An arginine on one of the target's strands lay between the two helices of a 67-residue minibinder, offering a charged tip for polar partners and a long stem for nonpolar ones. The target was an LHH domain-containing protein from Morganellaceae, possibly just one domain of it.

Target sequence: MGMCIIRWGWVRSDCCSGVNGKISSPGNMQKQVERGQAPRDIIRVDKGHIPGQEPHVHYKDGTSSNQSGGIHDAHKGMPNPSKKARNWLRDHGWTPPE

Starting binder: SSDDDDDDDLKTPAARRRYWRRLLRFYKDQLREAEALGGGAEYEVRDLKKLIRRTERRLAEVEAEAS

Predicted complex (target, then binder):
Amino acid sequence: MGMCIIRWGWVRSDCCSGVNGKISSPGNMQKQVERGQAPRDIIRVDKGHIPGQEPHVHYKDGTSSNQSGGIHDAHKGMPNPSKKARNWLRDHGWTPPE
Amino acid sequence: SSDDDDDDDLKTPAARRRYWRRLLRFYKDQLREAEALGGGAEYEVRDLKKLIRRTERRLAEVEAEAS
């Protein structure tokens, strides 16, 4: 059984690794936003540009949260994204804010 | 109802225009904030400028579809 194309037609990247439960990169998530494939609450997914800064997500109302679920910028308010947005973050291996 | 549907489907040209206009406005506001910070935000400014350019291209495509 080869690694990635063993079962023609039904391989969902299980044998290739990539999206099978691993944490998605901010860049891949941002591509979904730009293609209209992300929840409407989610406006930008940013990898962070300062050493030590977590990747984080910005919501439609101006709030944001870190990949680990914390508040990214408390001055912008407490993030409370929709259930759909929370599920989307979980599907990408991120922890939604609570 | 069809023009104002924020339901995620983006089925109408108006919904698509509204979506990418909102993204563009948000990104331009972020760019303005990053530029106001000065020398510590150079990577973010560059990334935001690229993002704005891509979003403008997408909005122009969507507006062409609607006319």
């Amino acid at each position: 059984m080869g690694m990635c194309i063993i079962r023609w037609g039904w391989v969902r990247s299980d044998c290739c690794s990539g999206v099978n439960g691993k944490i998605s990169s901010p860049g891949n998530m941002q591509k979904q936003v730009e293609r209209g494939q992300a929840p409407r609450d989610i406006i930008r997914v940013d990898k962070g540009h300062i050493p030590g800064q977590e990747p984080h997500v910005h919501y439609k109302d101006g709030t944001s949260s870190n990949q680990s679920g914390g508040i990214h910028d408390a001055h912008k308010g407490m993030p409370n994204p929709s259930k759909k947005a929370r599920n989307w973050l979980r599907d990408h291996g991120w922890t939604p804010p609570e | 109802s069809s023009d104002d549907d924020d339901d995620d489907d983006l089925k109408t040209p108006a919904a698509r225009r509204r979506y990418w206009r909102r993204l563009l406005r948000f990104y331009k506001d972020q760019l303005r904030e990053a530029e106001a910070l000065g020398g510590g935000a150079e990577y973010e400014v560059r990334d935001l400028k690229k993002l704005i350019r891509r979003t403008e291209r997408r909005l122009a495509e969507v507006e062409a579809e609607a006319s």

Every structure described here, and every gain, loss or lack of change, was a computational estimate rather than a measurement.

That arginine was the target's R44. The binder's Y27, L48 and L51 rested against it, while binder Q30 gave it a hydrogen bond and binder E44 a salt bridge. Nearby, the binder's first helix covered target V33 and I43, and its second reached target E34 and H49. Each round made replacements in the binder and compared the result with the baseline, the best design up to that point.

Round 1 combined L10Y, L51E and R54K, and was predicted to be strongly deleterious. Binder L51 had lain against target E34 and R44, whereas the glutamate only grazed R44 and H49. The lysine lost the salt bridge that R54 had made with target E34, and the tyrosine at position 10 left target G36 and R40 for R35 as the pose shifted. Trading a nonpolar side chain for an acid near E34, while removing that residue's positive partner, was a plausible cause.

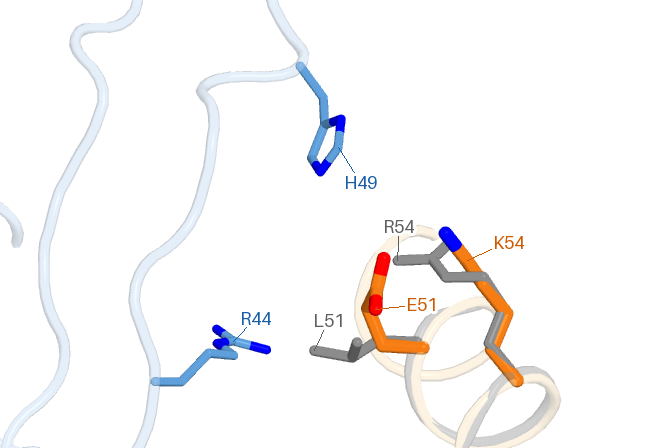
L51E and R54K near target R44 and H49, with the old binder laid onto the new pose, old side chains in gray, new ones in orange and target residues in blue. Each close-up shows one of several predicted models, with close polar atoms joined by dashes; a bond that most other predictions lack is treated as absent in the text.

In round 2, L10K, D47E and L48F were expected to reduce affinity sharply. In the baseline, binder L10 covered target G36 and R40, D47 hydrogen-bonded to target H49, and L48 leaned on target R44. The variant could not be placed reliably, so any explanation, such as crowding by the phenylalanine, remained a guess.

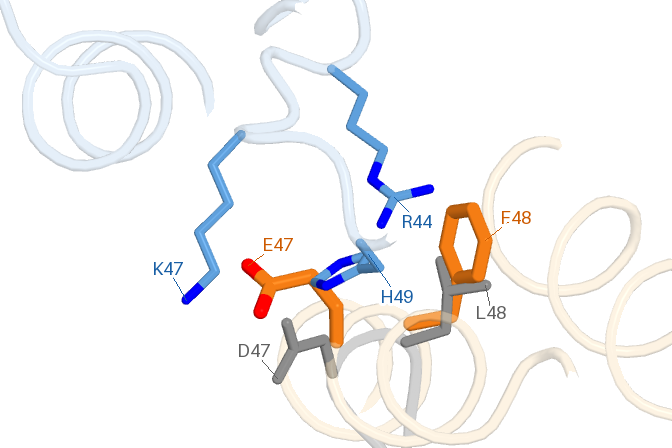
D47E and L48F near target R44, K47 and H49, with the variant laid onto the earlier design's pose.

Round 3 brought L10R, E44I and R54Y, which underperformed badly in silico. Again the model found no trustworthy arrangement. Isoleucine and tyrosine could not recreate the salt bridges to target R44 and E34, and the new arginine put a positive charge where leucine had met target R40. Any of these could have contributed.

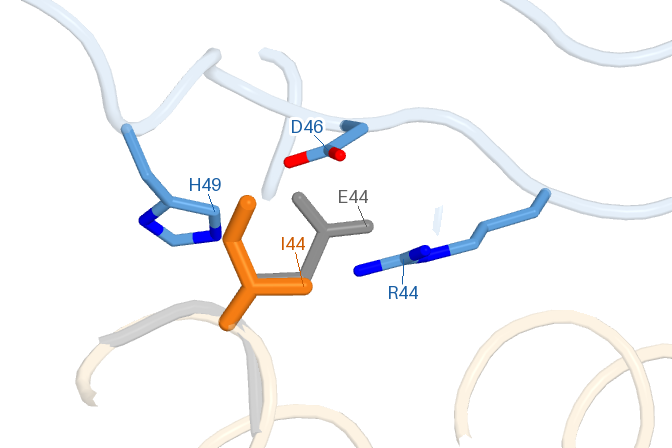
E44I near target R44, D46 and H49, with the variant laid onto the earlier design's pose.

R22Q and E44H, in round 4, were predicted to be deleterious. The glutamine removed a positive charge beside target K60 but kept little contact with it. The histidine hydrogen-bonded to target H49 and avoided the glutamate's closeness to the acidic target D46, yet gave up the salt bridge to R44. That bridge may have been worth more than relief from both like-charge pairings.

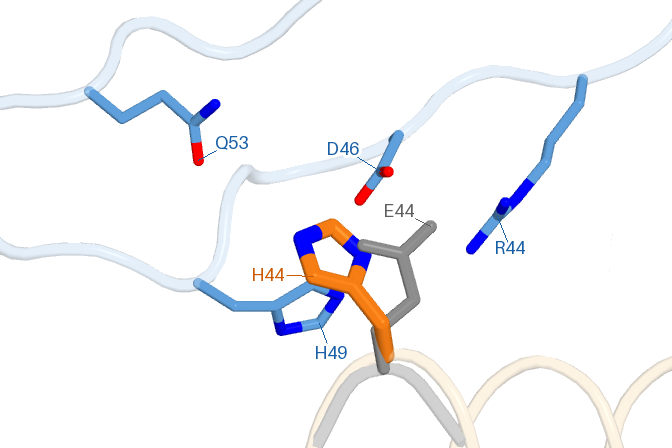
E44H among target R44, D46, H49 and Q53.

For round 5, D8F and Q30L, the prediction was a large drop in affinity. Binder D8 had formed a salt bridge with target K84 and a backbone hydrogen bond with R40, while binder Q30 had hydrogen-bonded to target R44 and H58. The nonpolar replacements merely brushed R40 and R44, respectively. The pose moved, and binder R58 lost its bond to the backbone of target E34, suggesting that polar contacts had helped hold the binder in register.

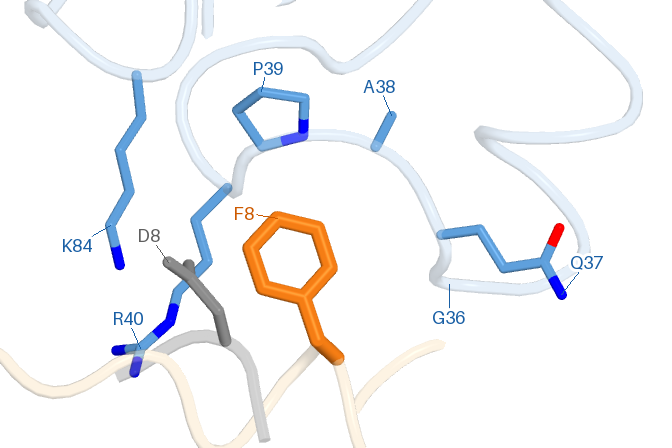
D8F beside target G36, Q37, A38, P39, R40 and K84.

Round 6 paired W20Y with F26M and outperformed the baseline in silico. The tyrosine preserved the tryptophan's hydrogen bond to the backbone of target E34. The methionine stayed on target I43 but exchanged H58 for K60, whose hydrocarbon stem could suit a flexible nonpolar neighbor. Binder E44 also settled against target R44, and binder R58 against E34, although R58 neared the positive target R35 and hydrogen bonds to target Q30 and H58 disappeared. Neither replacement could be credited alone, and both entered the baseline.

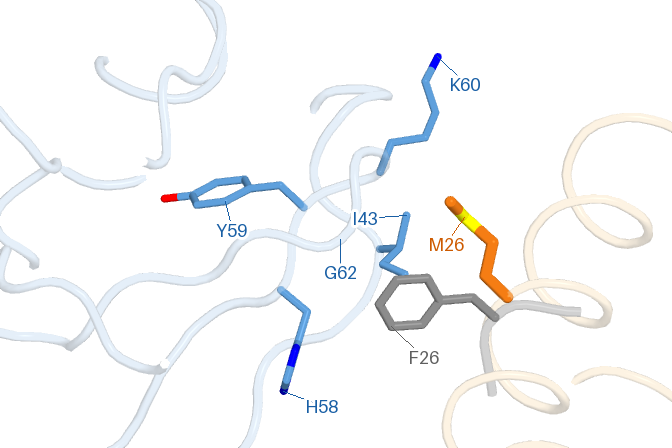
F26M with target I43, H58, Y59, K60 and G62.

L48H and L51M followed in round 7 and were expected to reduce affinity. The histidine scarcely reached target R44, where leucine had fitted against it, and the methionine retained R44 but lost target E34. Binder E44 also stopped packing against R44, and binder E33 lost its salt bridge to target K76. A looser fit around the arginine was a reasonable reading.

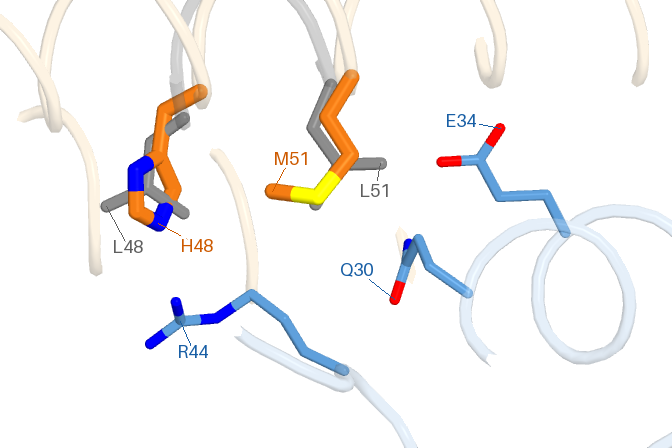
L51M and L48H around target Q30, E34 and R44.

In round 8, the combination of R22W, M26N and L51M underperformed by a wide margin in silico. The tryptophan spread over target I43 and K60, the shorter, polar asparagine kept only I43, and the methionine met target Q30 and R44 but not E34. Binder Y20 lost its bond to the E34 backbone, so the added aromatic surface may have come at the cost of seating the helix properly.

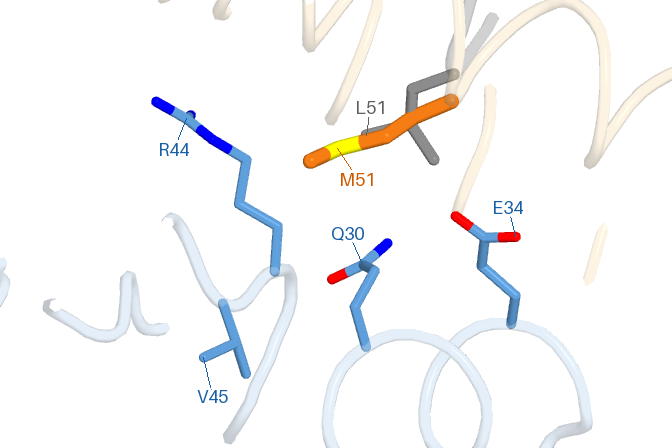
L51M beside target Q30, E34, R44 and V45.

Round 9 introduced P13L and M26H, with a predicted neutral effect. Position 13 made no lasting contact as either residue, and the histidine lay on target I43 and K60 just as methionine had. Binder R22 no longer sat close to K60, without evident benefit. The baseline was kept.

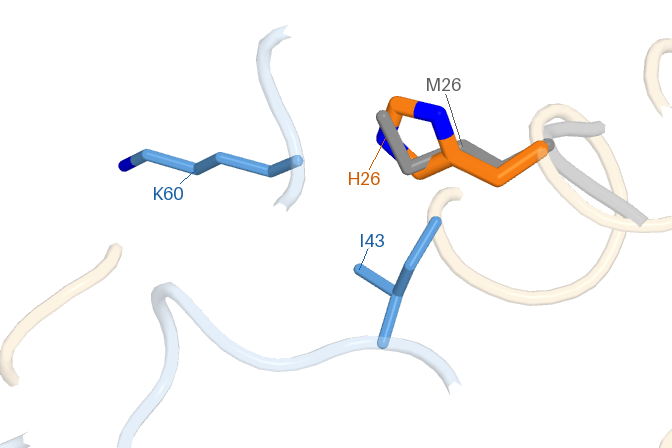
M26H against target I43 and K60.

M26H returned with K50G in round 10, and affinity was expected to stay about the same. The histidine again covered target I43 and K60, while position 50 remained outside the interface. Binder D47 gained a salt bridge to target R44, but the variant earned no promotion. Position 26 appeared able to accept a moderately polar ring that maintained its packing.

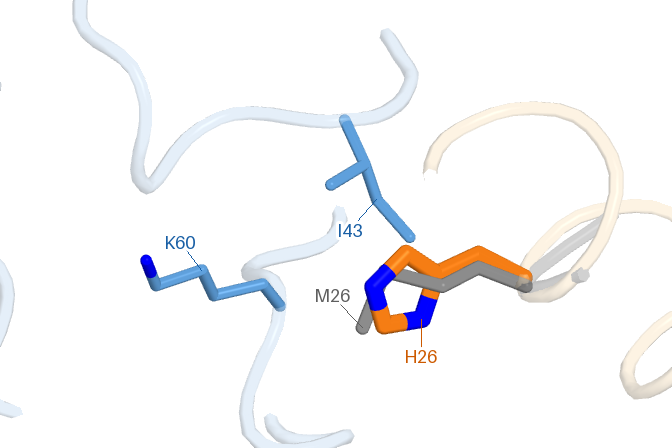
M26H with target I43 and K60.

Round 11 tried D8Y, L10E and Y19E, a set predicted to be highly deleterious. Binder D8 had by then only a faint contact with target R40, and tyrosine made no stable one. Binder Y19, however, had hydrogen-bonded to the backbone of target V33 and covered G36 and R40, with L10 also on G36. Both glutamates only skimmed this surface, the pose shifted, and binder Y20 and R58 lost their bonds to target E34. Glycine has no side chain, so the exposed backbone there probably suited a broad, uncharged cover.

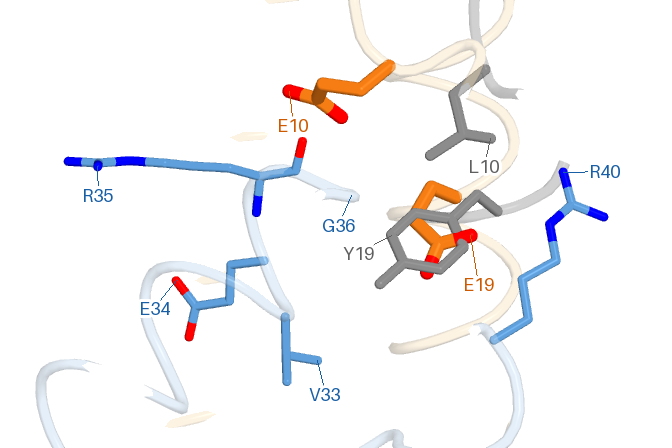
Y19E and L10E near target V33, E34, R35, G36 and R40.

D8N and R22L made little difference in silico in round 12. The asparagine lost the marginal contact with target R40, while binder D9 formed a salt bridge to that arginine. The leucine replaced a like-charge encounter with nonpolar packing on target K60. This looked chemically attractive, but the pair brought no net gain and was not retained.

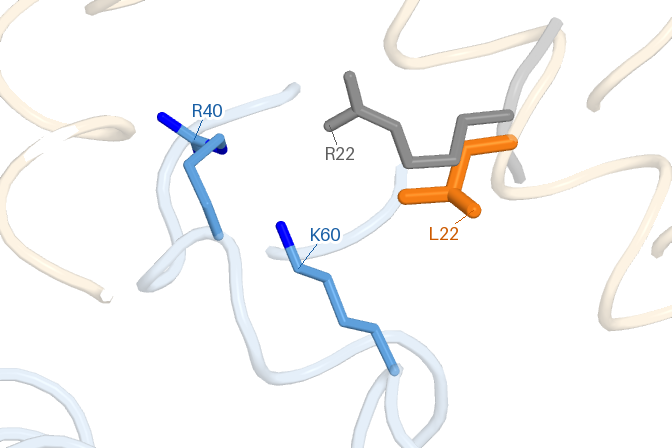
R22L with target R40 and K60.

In round 13, S2P, Y43G and L51I were expected to enhance affinity. Position 2 stayed clear of the target, and the glycine gave up most of the tyrosine's contact with target H49. The isoleucine, branched closer to its backbone than leucine, moved from target E34 and R44 onto target Q30. Binder Y27 recovered its hydrogen bond to that glutamine, but it had also done so in rounds 7, 8, 11 and 12. The contacts did not readily explain the gain, and all three replacements were carried forward.

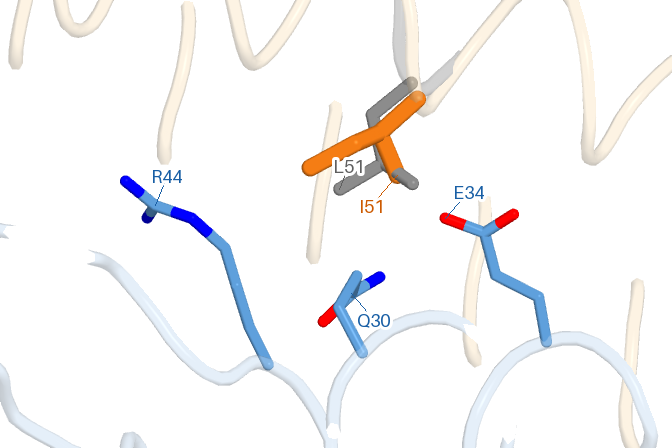
L51I beside target Q30, E34 and R44.

Round 14, with R22D and D47T, was predicted to be neutral. The aspartate at position 22 found no stable partner, despite the positive target K60 nearby. The threonine gave up a salt bridge to target K47 and a hydrogen bond to H49, but also removed a negative charge near target D46. These effects may have offset each other, and the baseline stood.

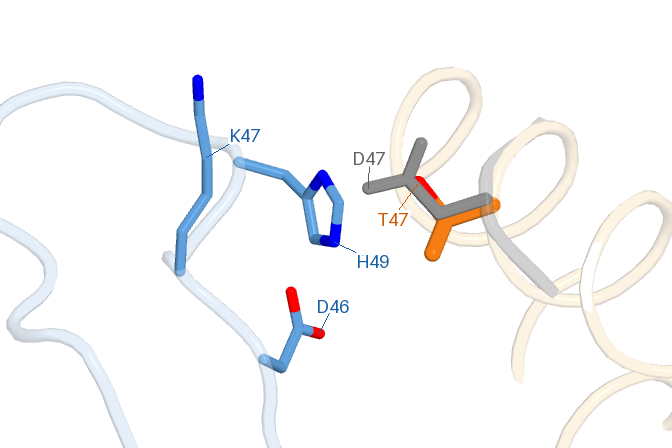
D47T near target D46, K47 and H49.

Y20K, Y27F and E44D, in round 15, were expected to reduce affinity greatly. The lysine still bonded to the backbone of target E34, and the aspartate still paired with target R44, though it no longer packed against it. Lacking a hydroxyl, the phenylalanine lost the hydrogen bonds to target Q30 and the I43 backbone, and its ring made only glancing contact. Binder R58 also let go of target E34 and R35. Even the conservative replacements seemed to have discarded useful geometry.

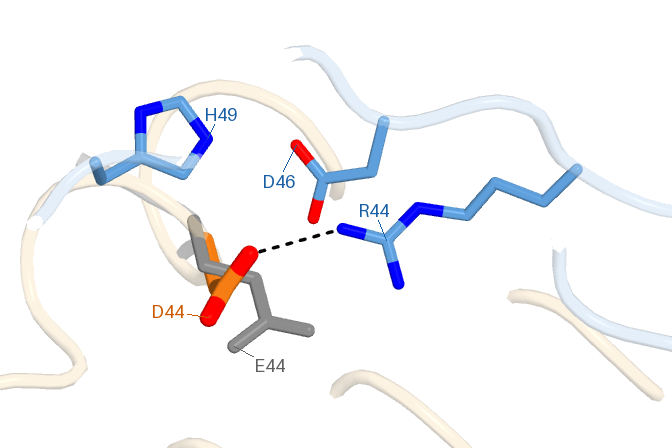
E44D among target R44, D46 and H49.

Round 16 combined M26E, E33Q and E44W and fell far below the baseline in silico. The glutamate at position 26 touched target I43 without pairing with K60. The glutamine lost the salt bridge to target K76, and the tryptophan kept target H49 but abandoned R44. Removing acidic partners from these basic target residues was a likely cost.

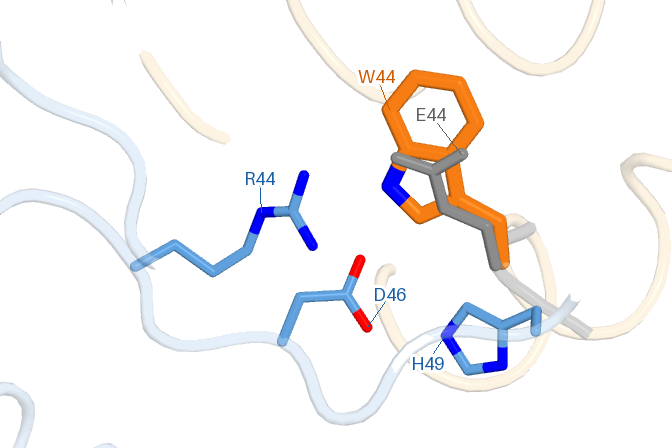
E44W beside target R44, D46 and H49.

In round 17, Y19N, M26F and Y27F were predicted to be severely deleterious. The asparagine bonded to the backbone of target E34 instead of V33 and left G36 and R40 uncovered, while binder Y20 lost its own bond to E34. F26 kept the methionine's contacts with target I43 and K60. F27 still lay on target I43 and R44 but lacked the tyrosine's hydrogen bonds. Since packing at position 26 survived, the missing tyrosines were the likelier cause.

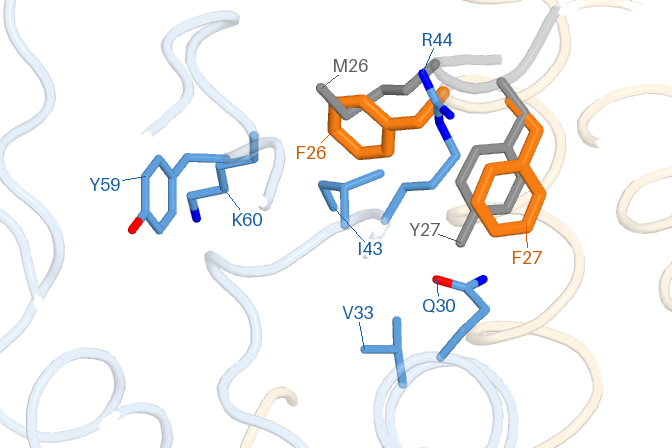
Y27F and M26F with target Q30, V33, I43, R44, Y59 and K60.

The best design overall came from round 13 and carried S2P, W20Y, F26M, Y43G and L51I. It far outperformed the starting binder in silico, and its interface was modelled with confidence.

Final binder: SPDDDDDDDLKTPAARRRYYRRLLRMYKDQLREAEALGGGAEGEVRDLKKIIRRTERRLAEVEAEAS

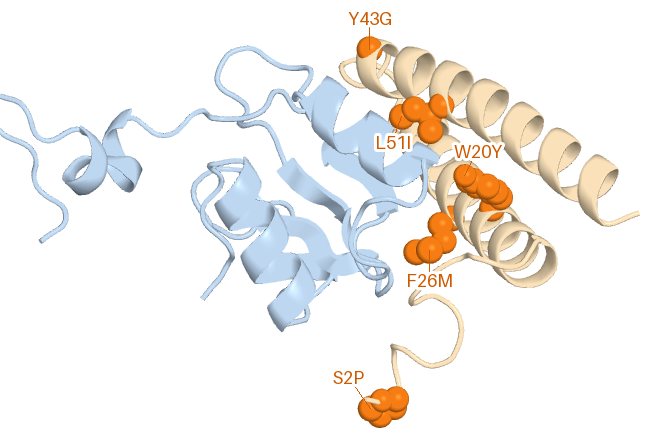
The whole final complex, with the target in pale blue, the binder in pale orange and side chains that differ from the start as orange spheres.

Because replacements always came in groups, the lessons for single positions were inferences. Around target R44, the predictions favored binder Y27 for both its ring and its hydroxyl, Q30 for a hydrogen bond, E44 for charge and reach, and L48 for nonpolar packing. Along target V33 to R40, they favored cover from binder L10 and Y19, with Y20 and R58 bonding to the E34 backbone and R54 pairing with its side chain. Target I43 suited binder L23 and a methionine or histidine at position 26 that also reached K60. Target Q30 suited isoleucine at binder position 51, and target K76 an acid at position 33.

Binder positions 13, 22, 43 and 50 appeared more forgiving, and position 47 tolerated threonine. The predictions argued against charges at binder position 10, smaller polar residues in place of Y19, removal of the Y27 hydroxyl, and loss of the glutamate facing target R44.